Side-chain swaps in a minibinder against a ModE domain-containing protein

The starting design is a helical minibinder of 79 residues: DDDDDRRRRRRLRRLFRRLYIQFYRLLGNGSISARDARRIRRLFQRAAERRRQGRGGSDAEEADLELIREMLREAAKRQ

Its target is a ModE molybdate transport repressor domain-containing protein from Oscillospiraceae, possibly shown only in part: MRTGVVIIAAGNSSHEDKMQPMKKVGSISAVQRLIKTFRQAGVHRIVLVTSQQEHEALEKHVARMGTVCLPNYDADHWQMIDYAKIGLAYLQQKCDQILLTPADIPFFTALTVQQLMQCGAKLASPVCGERAGHPLLVASSLIPFILQYEGENGLRGAIKNCGCARTFIEVEDDGILCDIDSSDDYDELLKQHNHQILHPSLKLRLVKEKPFFGPGTVQLLTFIQETGSVRLACQQMGISYSKGWKILAVMEEQLGETIVDRQQGGKNGGMASLTPKGKELLDKFRQFEECCRTLVQQAFEQIF

Predicted starting complex, target first:
């Protein structure tokens, strides 16, 4: 199940104030806090929909966090659904389900996100107490309807009329409803969220004479597998084409094996794929990472 | 005539939004080259700038949107 997220960082908030994605929530911005939460939950396809005016600043602000920023060049009369459509259209064929949230709701937890991802519903919202909140889970099969919806009540209307009942997932997370400008409980929510996002970080590398296989290599090979193109894979990673080839060259030199086959392509450029050895190595490294992550988490919980 | 101008502006605004969404759909599925994406982005930027300056509903805006539409049609044929 491939899951992505659209973070709406433009337009007005739910209270018709201007969206402020770079406003500090503790020591990092609202949008940075959201990105960390989604990555911690295992969501790595993260799209940020920005205004034209803030696009460049936001790209710099979230650089190296694995996000794609999509600008909106037209500010007149845009509603929340119009911004959502940009991100949904971009992710529709890359994902099986997509989470959707405004950027000013920074306090929901990675556990809440995981519960939504695992619920099996085509359309889901978290509920705490008697109130539904963010993020919204939407199956990619529902996106064509949403993209074509021009009826009343914007996104809420699209959800009501899409032909699929919304599932409500009980969560113990007050943060699903709390925006950055609300609530007498801000300090307590911030403290609780900071505690919830405390986790060990582990970066594994395979080393012979020098490091040759690790998180960056995994990401590059994954995108080559998905796109069939080294060039597109580098674009998705935010690295130069020459840097991508250097990574591959070091890996293949250290292994003494060909990992990526490059074939001359048609009108859309060259084709690239993983060799059988490349697929095997990638799969083994992912199993190794998962095993190590489990052990590290267990040690962390015993010691901290 | 003022009614005709208002109708044209509404029609072109709707066309802009429809094409913009189609652009991101095709960009997301890899149907648009980097060069074509840059050109299409510049055309959207120009059309939006005219609207921001109060010049929406012009022949120039419509020409830019028609060119975008054709470029997106060509990209969609490659699926």
């Amino acid at each position: 199940m491939r899951t992505g997220v659209v973070i709406i960082a433009a337009g007005n908030s739910s209270h018709e104030d201007k969206m402020q994605p770079m406003k500090k929530v503790g020591s990092i911005s609202a949008v940075q806090r959201l990105i960390k939460t989604f990555r911690q939950a295992g969501v790595h396809r993260i799209v940020l929909v920005t205004s034209q005016q803030e696009h460049e600043a936001l790209e710099k602000h979230v650089a190296r966090m694995g996000t794609v920023c999509l600008p909106n060049y037209d500010a007149d009369h845009w509603q929340m659904i119009d911004y959502a459509k940009i991100g949904l259209a971009y992710l529709q064929q890359k994902c099986d389900q997509i989470l959707l949230t405004p950027a000013d709701i920074p306090f929901f937890t990675a556990l809440t996100v995981q519960q939504l991802m695992q619920c099996g519903a085509k359309l889901a919202s978290p509920v705490c107490g008697e109130r539904a909140g963010h993020p919204l889970l939407v199956a990619s099969s529902l996106i064509p309807f949403i993209l074509q919806y021009e009826g009343e009540n914007g996104l809420r209307g699209a959800i009501k009329n899409c032909g699929c009942a919304r599932t409500f997932i009980e969560v113990e997370d007050d943060g699903i409803l709390c925006d950055i400008d609300s609530s007498d409980d801000y300090d307590e929510l911030l403290k609780q969220h900071n505690h919830q996002i405390l986790h060990p970080s582990l970066k594994l590398r395979l080393v012979k004479e020098k490091p040759f296989f690790g998180p960056g290599t995994v990401q590059l090979l994954t995108f080559i597998q998905e796109t069939g193109s080294v060039r597109l894979a580098c674009q998705q990673m935010g690295i130069s084409y020459s840097k991508g080839w250097k990574i591959l060259a070091v890996m293949e030199e250290q292994l003494g094996e060909t990992i990526v086959d490059r074939q001359q392509g048609g009108k859309n450029g060259g084709m690239a794929s993983l060799t059988p050895k490349g697929k095997e190595l990638l799969d083994k490294f992912r199993q190794f990472e998962e095993c190590c992550r489990t052990l590290v988490q267990q040690a962390f919980e015993q010691i901290f | 005539d003022d009614d005709d101008d208002r109708r044209r502006r509404r029609r072109l605004r709707r066309l802009f939004r429809r094409l913009y969404i189609q652009f991101y759909r095709l960009l997301g599925n890899g149907s648009i080259s980097a060069r074509d994406a840059r050109r299409i982005r510049r055309l959207f930027q120009r059309a939006a700038e005219r609207r921001r300056q109060g010049r929406g509903g012009s022949d120039a805006e419509e020409a830019d949107l028609e060119l975008i539409r054709e470029m997106l049609r060509e990209a969609a044929k490659r699926q």

All structures and binding effects here are computed, and experiments would be needed to confirm them.

On the binder's first helix, Phe16, Arg17 and Tyr20 meet a target loop containing Tyr73, Asp74 and Trp78. Binder Ile21, Tyr24 and Leu27 lie against a neighbouring helical surface that includes target Lys85, Ile86 and Tyr90. The binder's second helix also leans on the loop.

Round 1. Problem: Binder Ala48, on the second helix, rests against target Tyr73 and Asp74. Assume we swap alanine 48 to tyrosine. Is binding predicted to drop? Solution: No, it is predicted to stay level, and the starting design remains the running best. The new ring touches Tyr73 but not Asp74, and binder Phe16 also reaches Tyr73, so gains and losses may cancel.

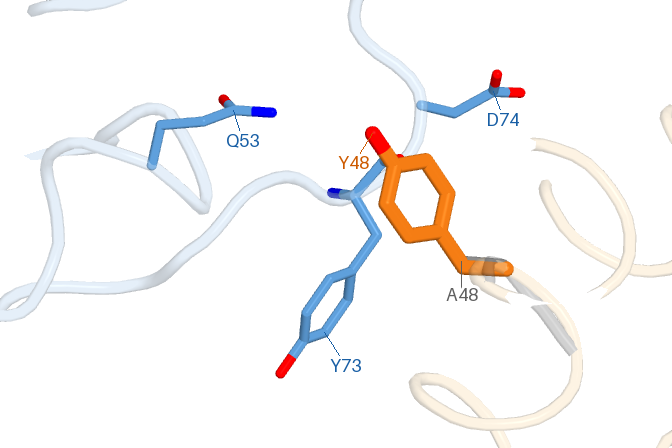
Alanine 48 to tyrosine, with the old side chain in gray, the new in orange, and target Gln53, Tyr73 and Asp74 in blue. Only one of the repeated predictions is pictured each time, with dashes for its possible hydrogen bonds; the text counts only contacts that most of the models share.

Round 2. Problem: Binder Ile21 sits against target Lys85 and Leu147. Should isoleucine 21 to threonine be avoided? Solution: Yes, predicted binding drops, so isoleucine stays. Threonine keeps only Leu147, and this smaller, polar side chain probably covers the greasy patch less well.

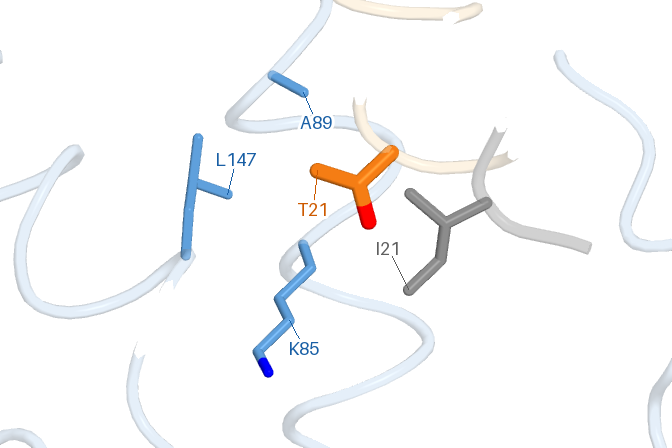
Isoleucine 21 to threonine, beside target Lys85, Ala89 and Leu147.

Round 3. Problem: Binder Arg41 and Ala48 both touch target Tyr73, and Ala48 also meets Asp74. If we swap arginine 41 to phenylalanine and alanine 48 to leucine, should we expect improvement? Solution: No, expect a decline, and the pair is discarded. Phenylalanine meets target Gln52, Pro71 and Tyr73, while leucine meets Tyr73 and Ala75. The added packing does not explain the decline, and neither swap can be blamed alone.

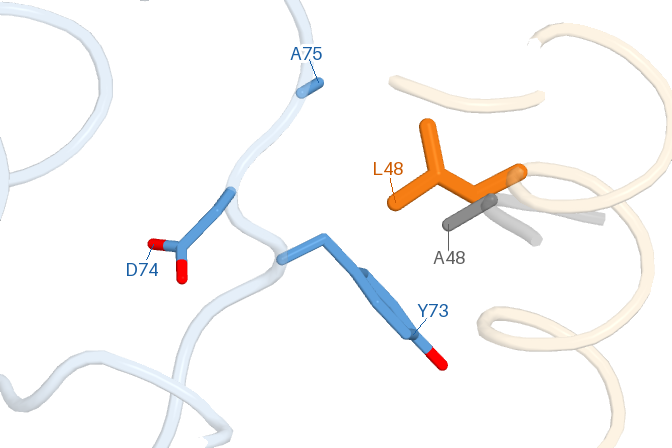
Alanine 48 to leucine, beside target Tyr73, Asp74 and Ala75.

Round 4. Problem: Binder Arg25, on the first helix, grazes target Ala89, Gln92 and Leu147. Is complex formation favoured or disfavoured by arginine 25 to lysine? Solution: Neither, by prediction, so arginine stays. Lysine keeps the charge and the same light contacts, which likely makes the two interchangeable.

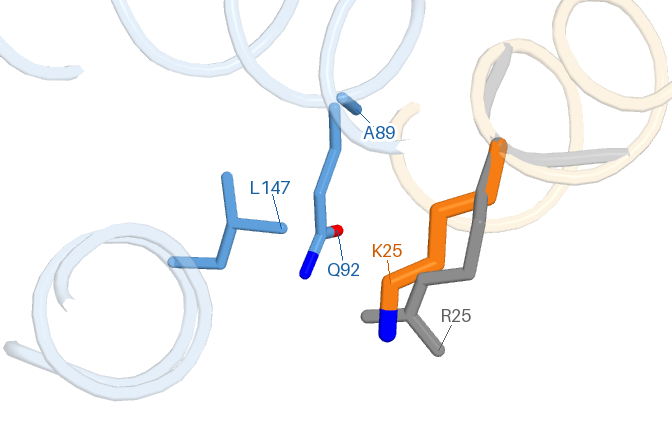
Arginine 25 to lysine, near target Ala89, Gln92 and Leu147.

Round 5. Problem: On the second helix, binder Gln45 touches target Tyr73, and binder Arg51 forms a salt bridge with target Asp74. How does a design with glutamine 45 to tyrosine and arginine 51 to asparagine compare with the running best? Solution: It is predicted to match it and is not kept. Asparagine loses the salt bridge, while tyrosine lies against target Gln52. Either that contact compensates or the bridge contributes little.

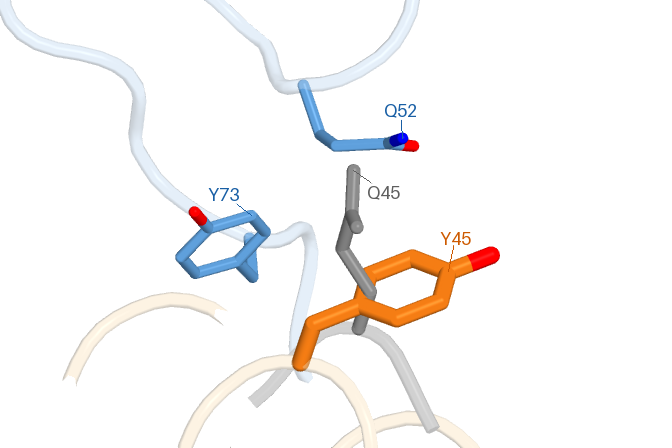
Glutamine 45 to tyrosine, with target Gln52 and Tyr73.

Round 6. Problem: Binder Asn29, late in the first helix, leans on target Gln93. Assume we swap asparagine 29 to alanine. Is binding predicted to drop? Solution: No, it is predicted to rise, and this becomes the running best. Alanine only brushes Gln93, and binder Tyr20 loses its hydrogen bond to the target Tyr73 backbone, so the contacts do not explain the gain. Alanine's greater preference for helices may help.

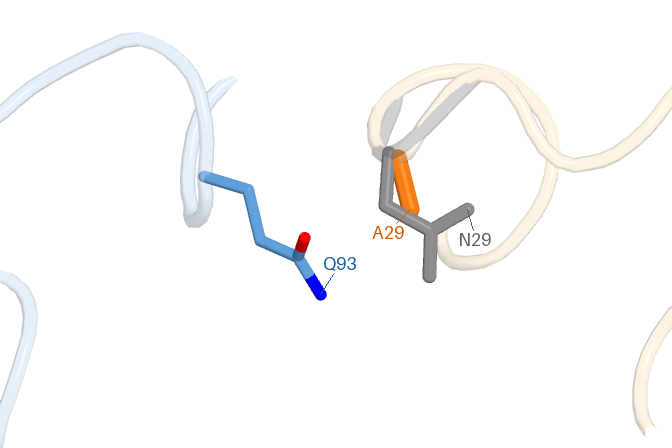
Asparagine 29 to alanine, beside target Gln93.

Round 7. Problem: Binder Arg78, on the third helix, has no lasting target contact. Should arginine 78 to lysine be avoided? Solution: Not necessarily; it is predicted to be neutral, though it is not adopted. Binder Arg41 gains contact with target Tyr73, but the lysine itself stays unengaged, which probably explains the tolerance.

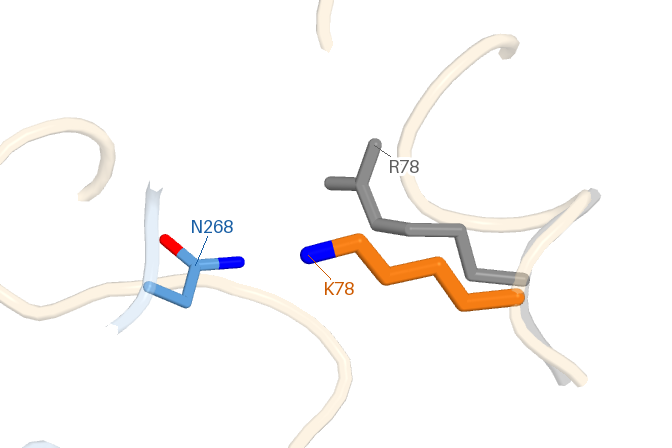
Arginine 78 to lysine, with target Asn268.

Round 8. Problem: In the running best, Arg52 on the second helix hydrogen-bonds to target Gln52 and the Tyr73 backbone. If we swap arginine 52 to leucine, should we expect improvement? Solution: No, expect no meaningful change, and arginine stays. Leucine loses both bonds and finds no partner. Such bonds may add little when water can replace them.

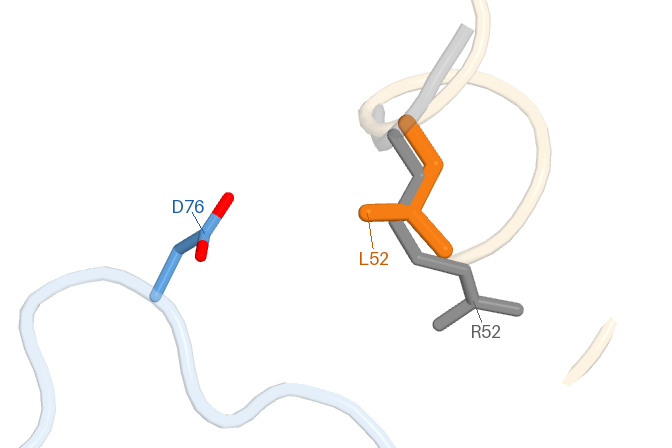
Arginine 52 to leucine, with target Asp76.

Round 9. Problem: Binder Arg38, on the second helix, has no regular partner on the target. Is complex formation favoured or disfavoured by arginine 38 to glutamine? Solution: Neither; predicted formation is about the same, and the swap is set aside. Glutamine skims target Asn268, probably too lightly to matter.

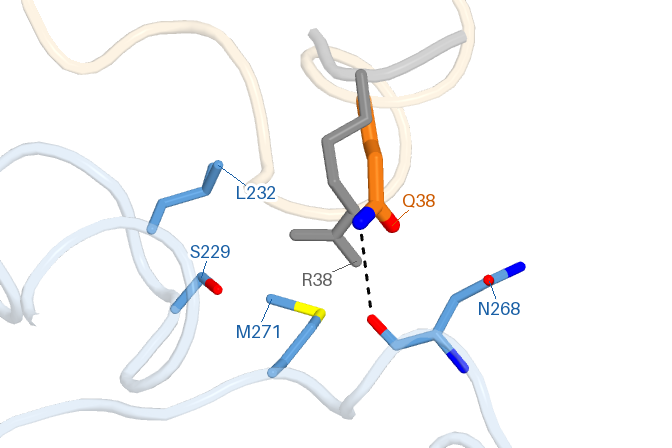
Arginine 38 to glutamine, with target Ser229, Leu232, Asn268 and Met271.

Round 10. Problem: Binder Ala34, early in the second helix, makes no consistent target contact. How does alanine 34 to glutamate compare with the running best? Solution: It is expected to match it, so alanine stays. Glutamate also finds no partner, and its charge presumably remains in water.

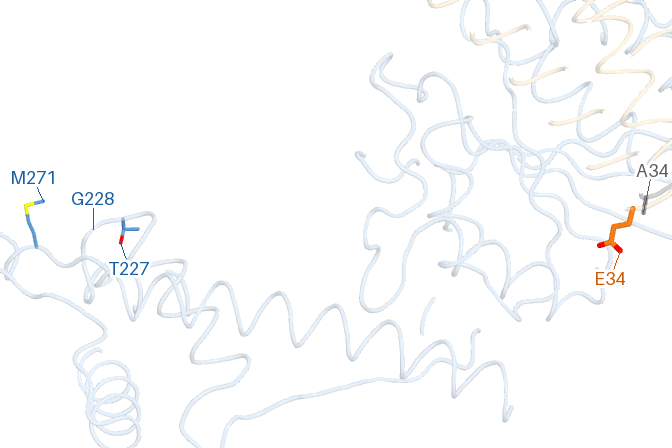
Alanine 34 to glutamate, with target Thr227, Gly228 and Met271.

Round 11. Problem: Binder Arg38 is unengaged, and the binder's terminal Gln79 brushes target Gln93. Assume we swap arginine 38 to threonine and glutamine 79 to leucine. Is binding predicted to drop? Solution: No, it is predicted to stay level, and neither is kept. Threonine stays free and leucine still grazes Gln93, suggesting that both positions are peripheral. Binder Arg17 loses a hydrogen bond to the target Asp76 backbone at no evident cost.

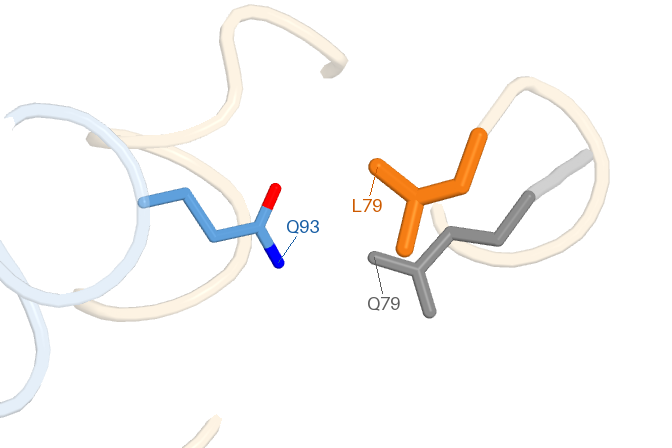
Glutamine 79 to leucine, near target Gln93.

Round 12. Problem: Binder Phe16 rests on target Asp74, while binder Arg41 lightly touches target Tyr73. Should phenylalanine 16 to tyrosine with arginine 41 to threonine be avoided? Solution: Not necessarily; the pair is predicted to be neutral, and the running best stands. Tyrosine keeps a ring against Asp74 and threonine settles against Tyr73, so the loop probably remains similarly covered.

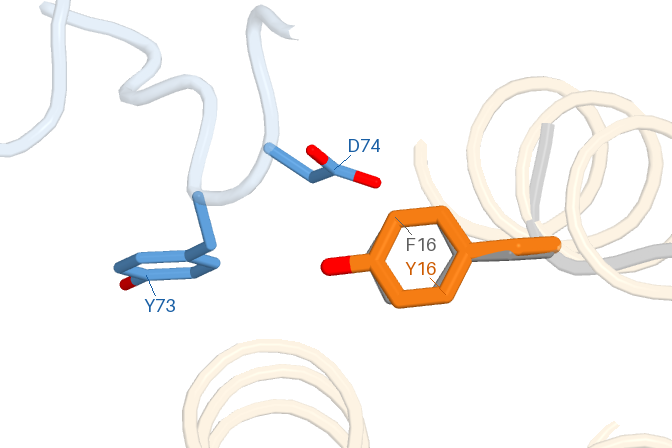
Phenylalanine 16 to tyrosine, beside target Tyr73 and Asp74.

Round 13. Problem: Binder Arg13, on the first helix, lies against target His77. If we swap arginine 13 to lysine, should we expect improvement? Solution: No, expect little change, and arginine stays. Lysine just reaches target Asp76, while binder Tyr20 regains its bond to the target Tyr73 backbone and binder Arg41 rests on that same residue. These shifts may balance out.

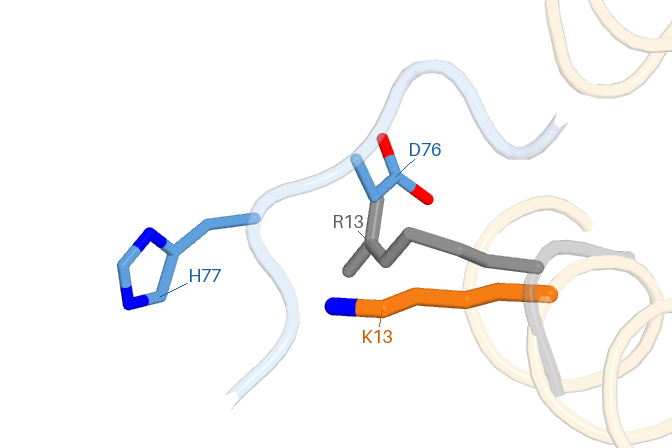
Arginine 13 to lysine, near target Asp76 and His77.

Round 14. Problem: Binder Gly28, on the first helix, makes glancing contact with target Tyr90 and Lys94. Is complex formation favoured or disfavoured by glycine 28 to glutamate? Solution: It is predicted to be strongly disfavoured, so glycine stays. The variant cannot be placed reliably on the target, leaving its contacts unknown. Plausibly the helix passes too close here to fit a long, charged side chain.

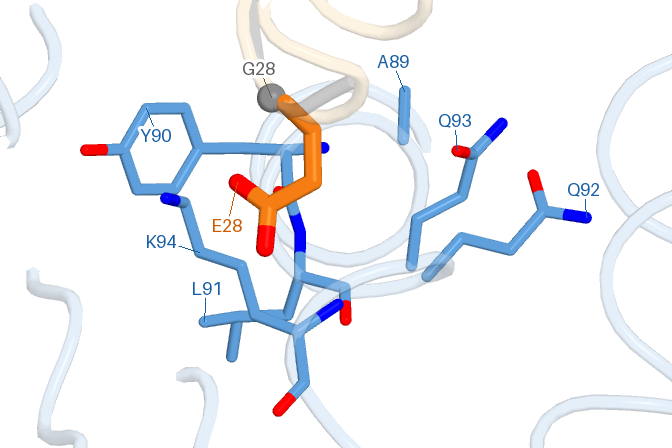
Glycine 28 to glutamate, laid onto the earlier design's pose beside target Ala89 through Lys94.

Round 15. Problem: Binder Tyr20 hydrogen-bonds to the target Pro71 backbone and touches target Asn72, Tyr73 and Ile86, while binder Ala34 is unengaged. How does a design with tyrosine 20 to glutamine and alanine 34 to histidine compare with the running best? Solution: It is predicted to outperform it, and both swaps carry forward. Glutamine rests on Tyr73 and hydrogen-bonds to its backbone and to Asn72. Histidine lies against target Thr227 and Gly228, bonding to the Thr227 backbone. Binder Phe16 and Arg41 gain contact with Tyr73 as binder Ala48 loses it. A flexible amide may suit the loop's polar groups, and histidine may add a foothold, but their contributions are not separated.

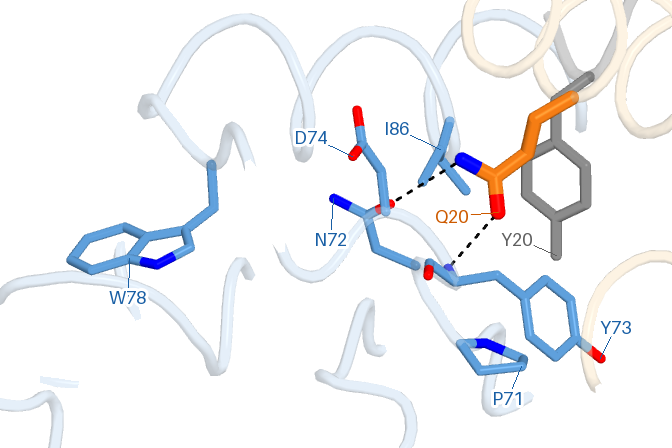
Tyrosine 20 to glutamine, among target Pro71, Asn72, Tyr73, Asp74, Trp78 and Ile86.

Round 16. Problem: Binder Arg35 and Arg39, on the second helix, have no stable target partners. Assume we swap arginine 35 to alanine and arginine 39 to glutamate. Is binding predicted to drop? Solution: No, it is predicted to hold level, and the arginines stay. Neither replacement engages the target, so charge here appears unimportant.

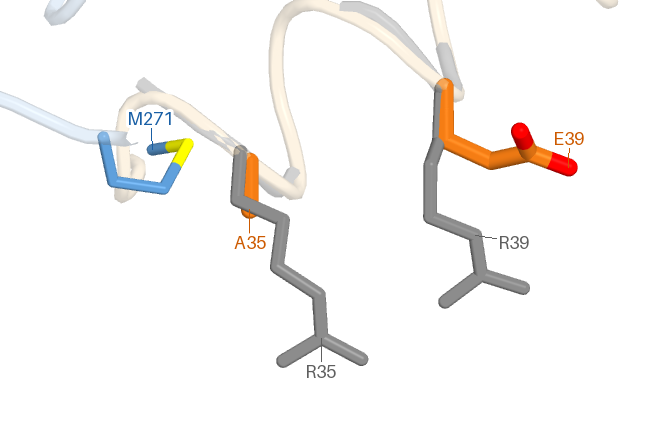
Arginine 35 to alanine and arginine 39 to glutamate, with target Met271.

Round 17. Problem: Binder His34 engages target Thr227 and Gly228, and binder Gln45 touches target Tyr73. Should histidine 34 to proline with glutamine 45 to arginine be avoided? Solution: Not necessarily; the pair is predicted to be neutral, but is not kept. Proline meets target Leu232 instead, while arginine spans target Gln52 and Tyr73. The histidine's hydrogen bond may be dispensable, or the new packing may offset its loss.

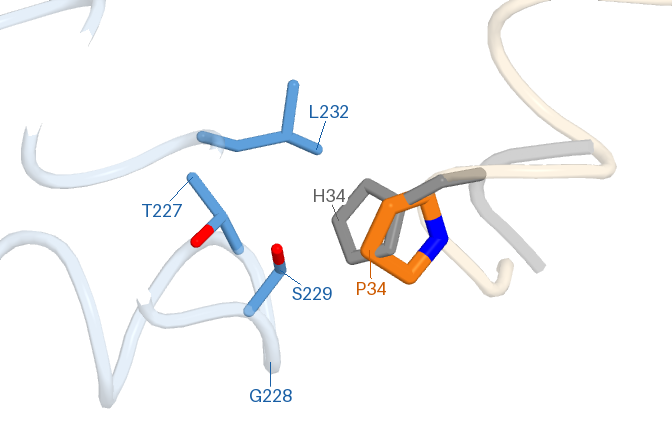
Histidine 34 to proline, with target Thr227, Gly228, Ser229 and Leu232.

The overall best design carries asparagine 29 to alanine, tyrosine 20 to glutamine and alanine 34 to histidine. It is predicted to be far better than the start, with a confidently modelled interface.

Final sequence: DDDDDRRRRRRLRRLFRRLQIQFYRLLGAGSISHRDARRIRRLFQRAAERRRQGRGGSDAEEADLELIREMLREAAKRQ

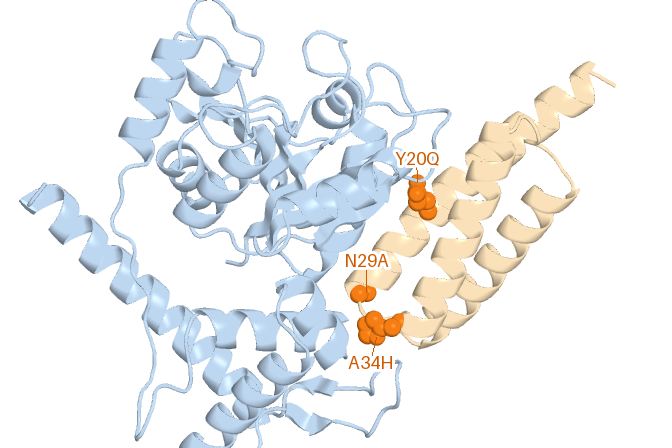
The whole final complex, with the target pale blue, the binder pale orange and the side chains that differ from the start as orange spheres.

The predictions favour a first helix that lays hydrophobic Ile21, Tyr24 and Leu27 across target Leu70, Lys85, Ile86, Tyr90 and Leu147. Small residues follow: Gly28, whose backbone hydrogen-bonds to target Lys94, and Ala29. Around target Tyr73, the favoured design gathers binder Phe16, Arg41, Phe44 and Gln45, along with a hydrogen-bonding glutamine at 20, whose predicted benefit appears jointly with histidine at 34. Binder Arg17 and Arg51 pair with target Asp74, and Arg51 also with Asp76, though Arg51 seems replaceable in the starting design.

Binder positions 13, 25, 35, 38, 39, 52, 78 and 79 tolerate the swaps tried, without predicted gain. The predictions argue against threonine at 21, against phenylalanine at 41 combined with leucine at 48, and most strongly against glutamate at 28.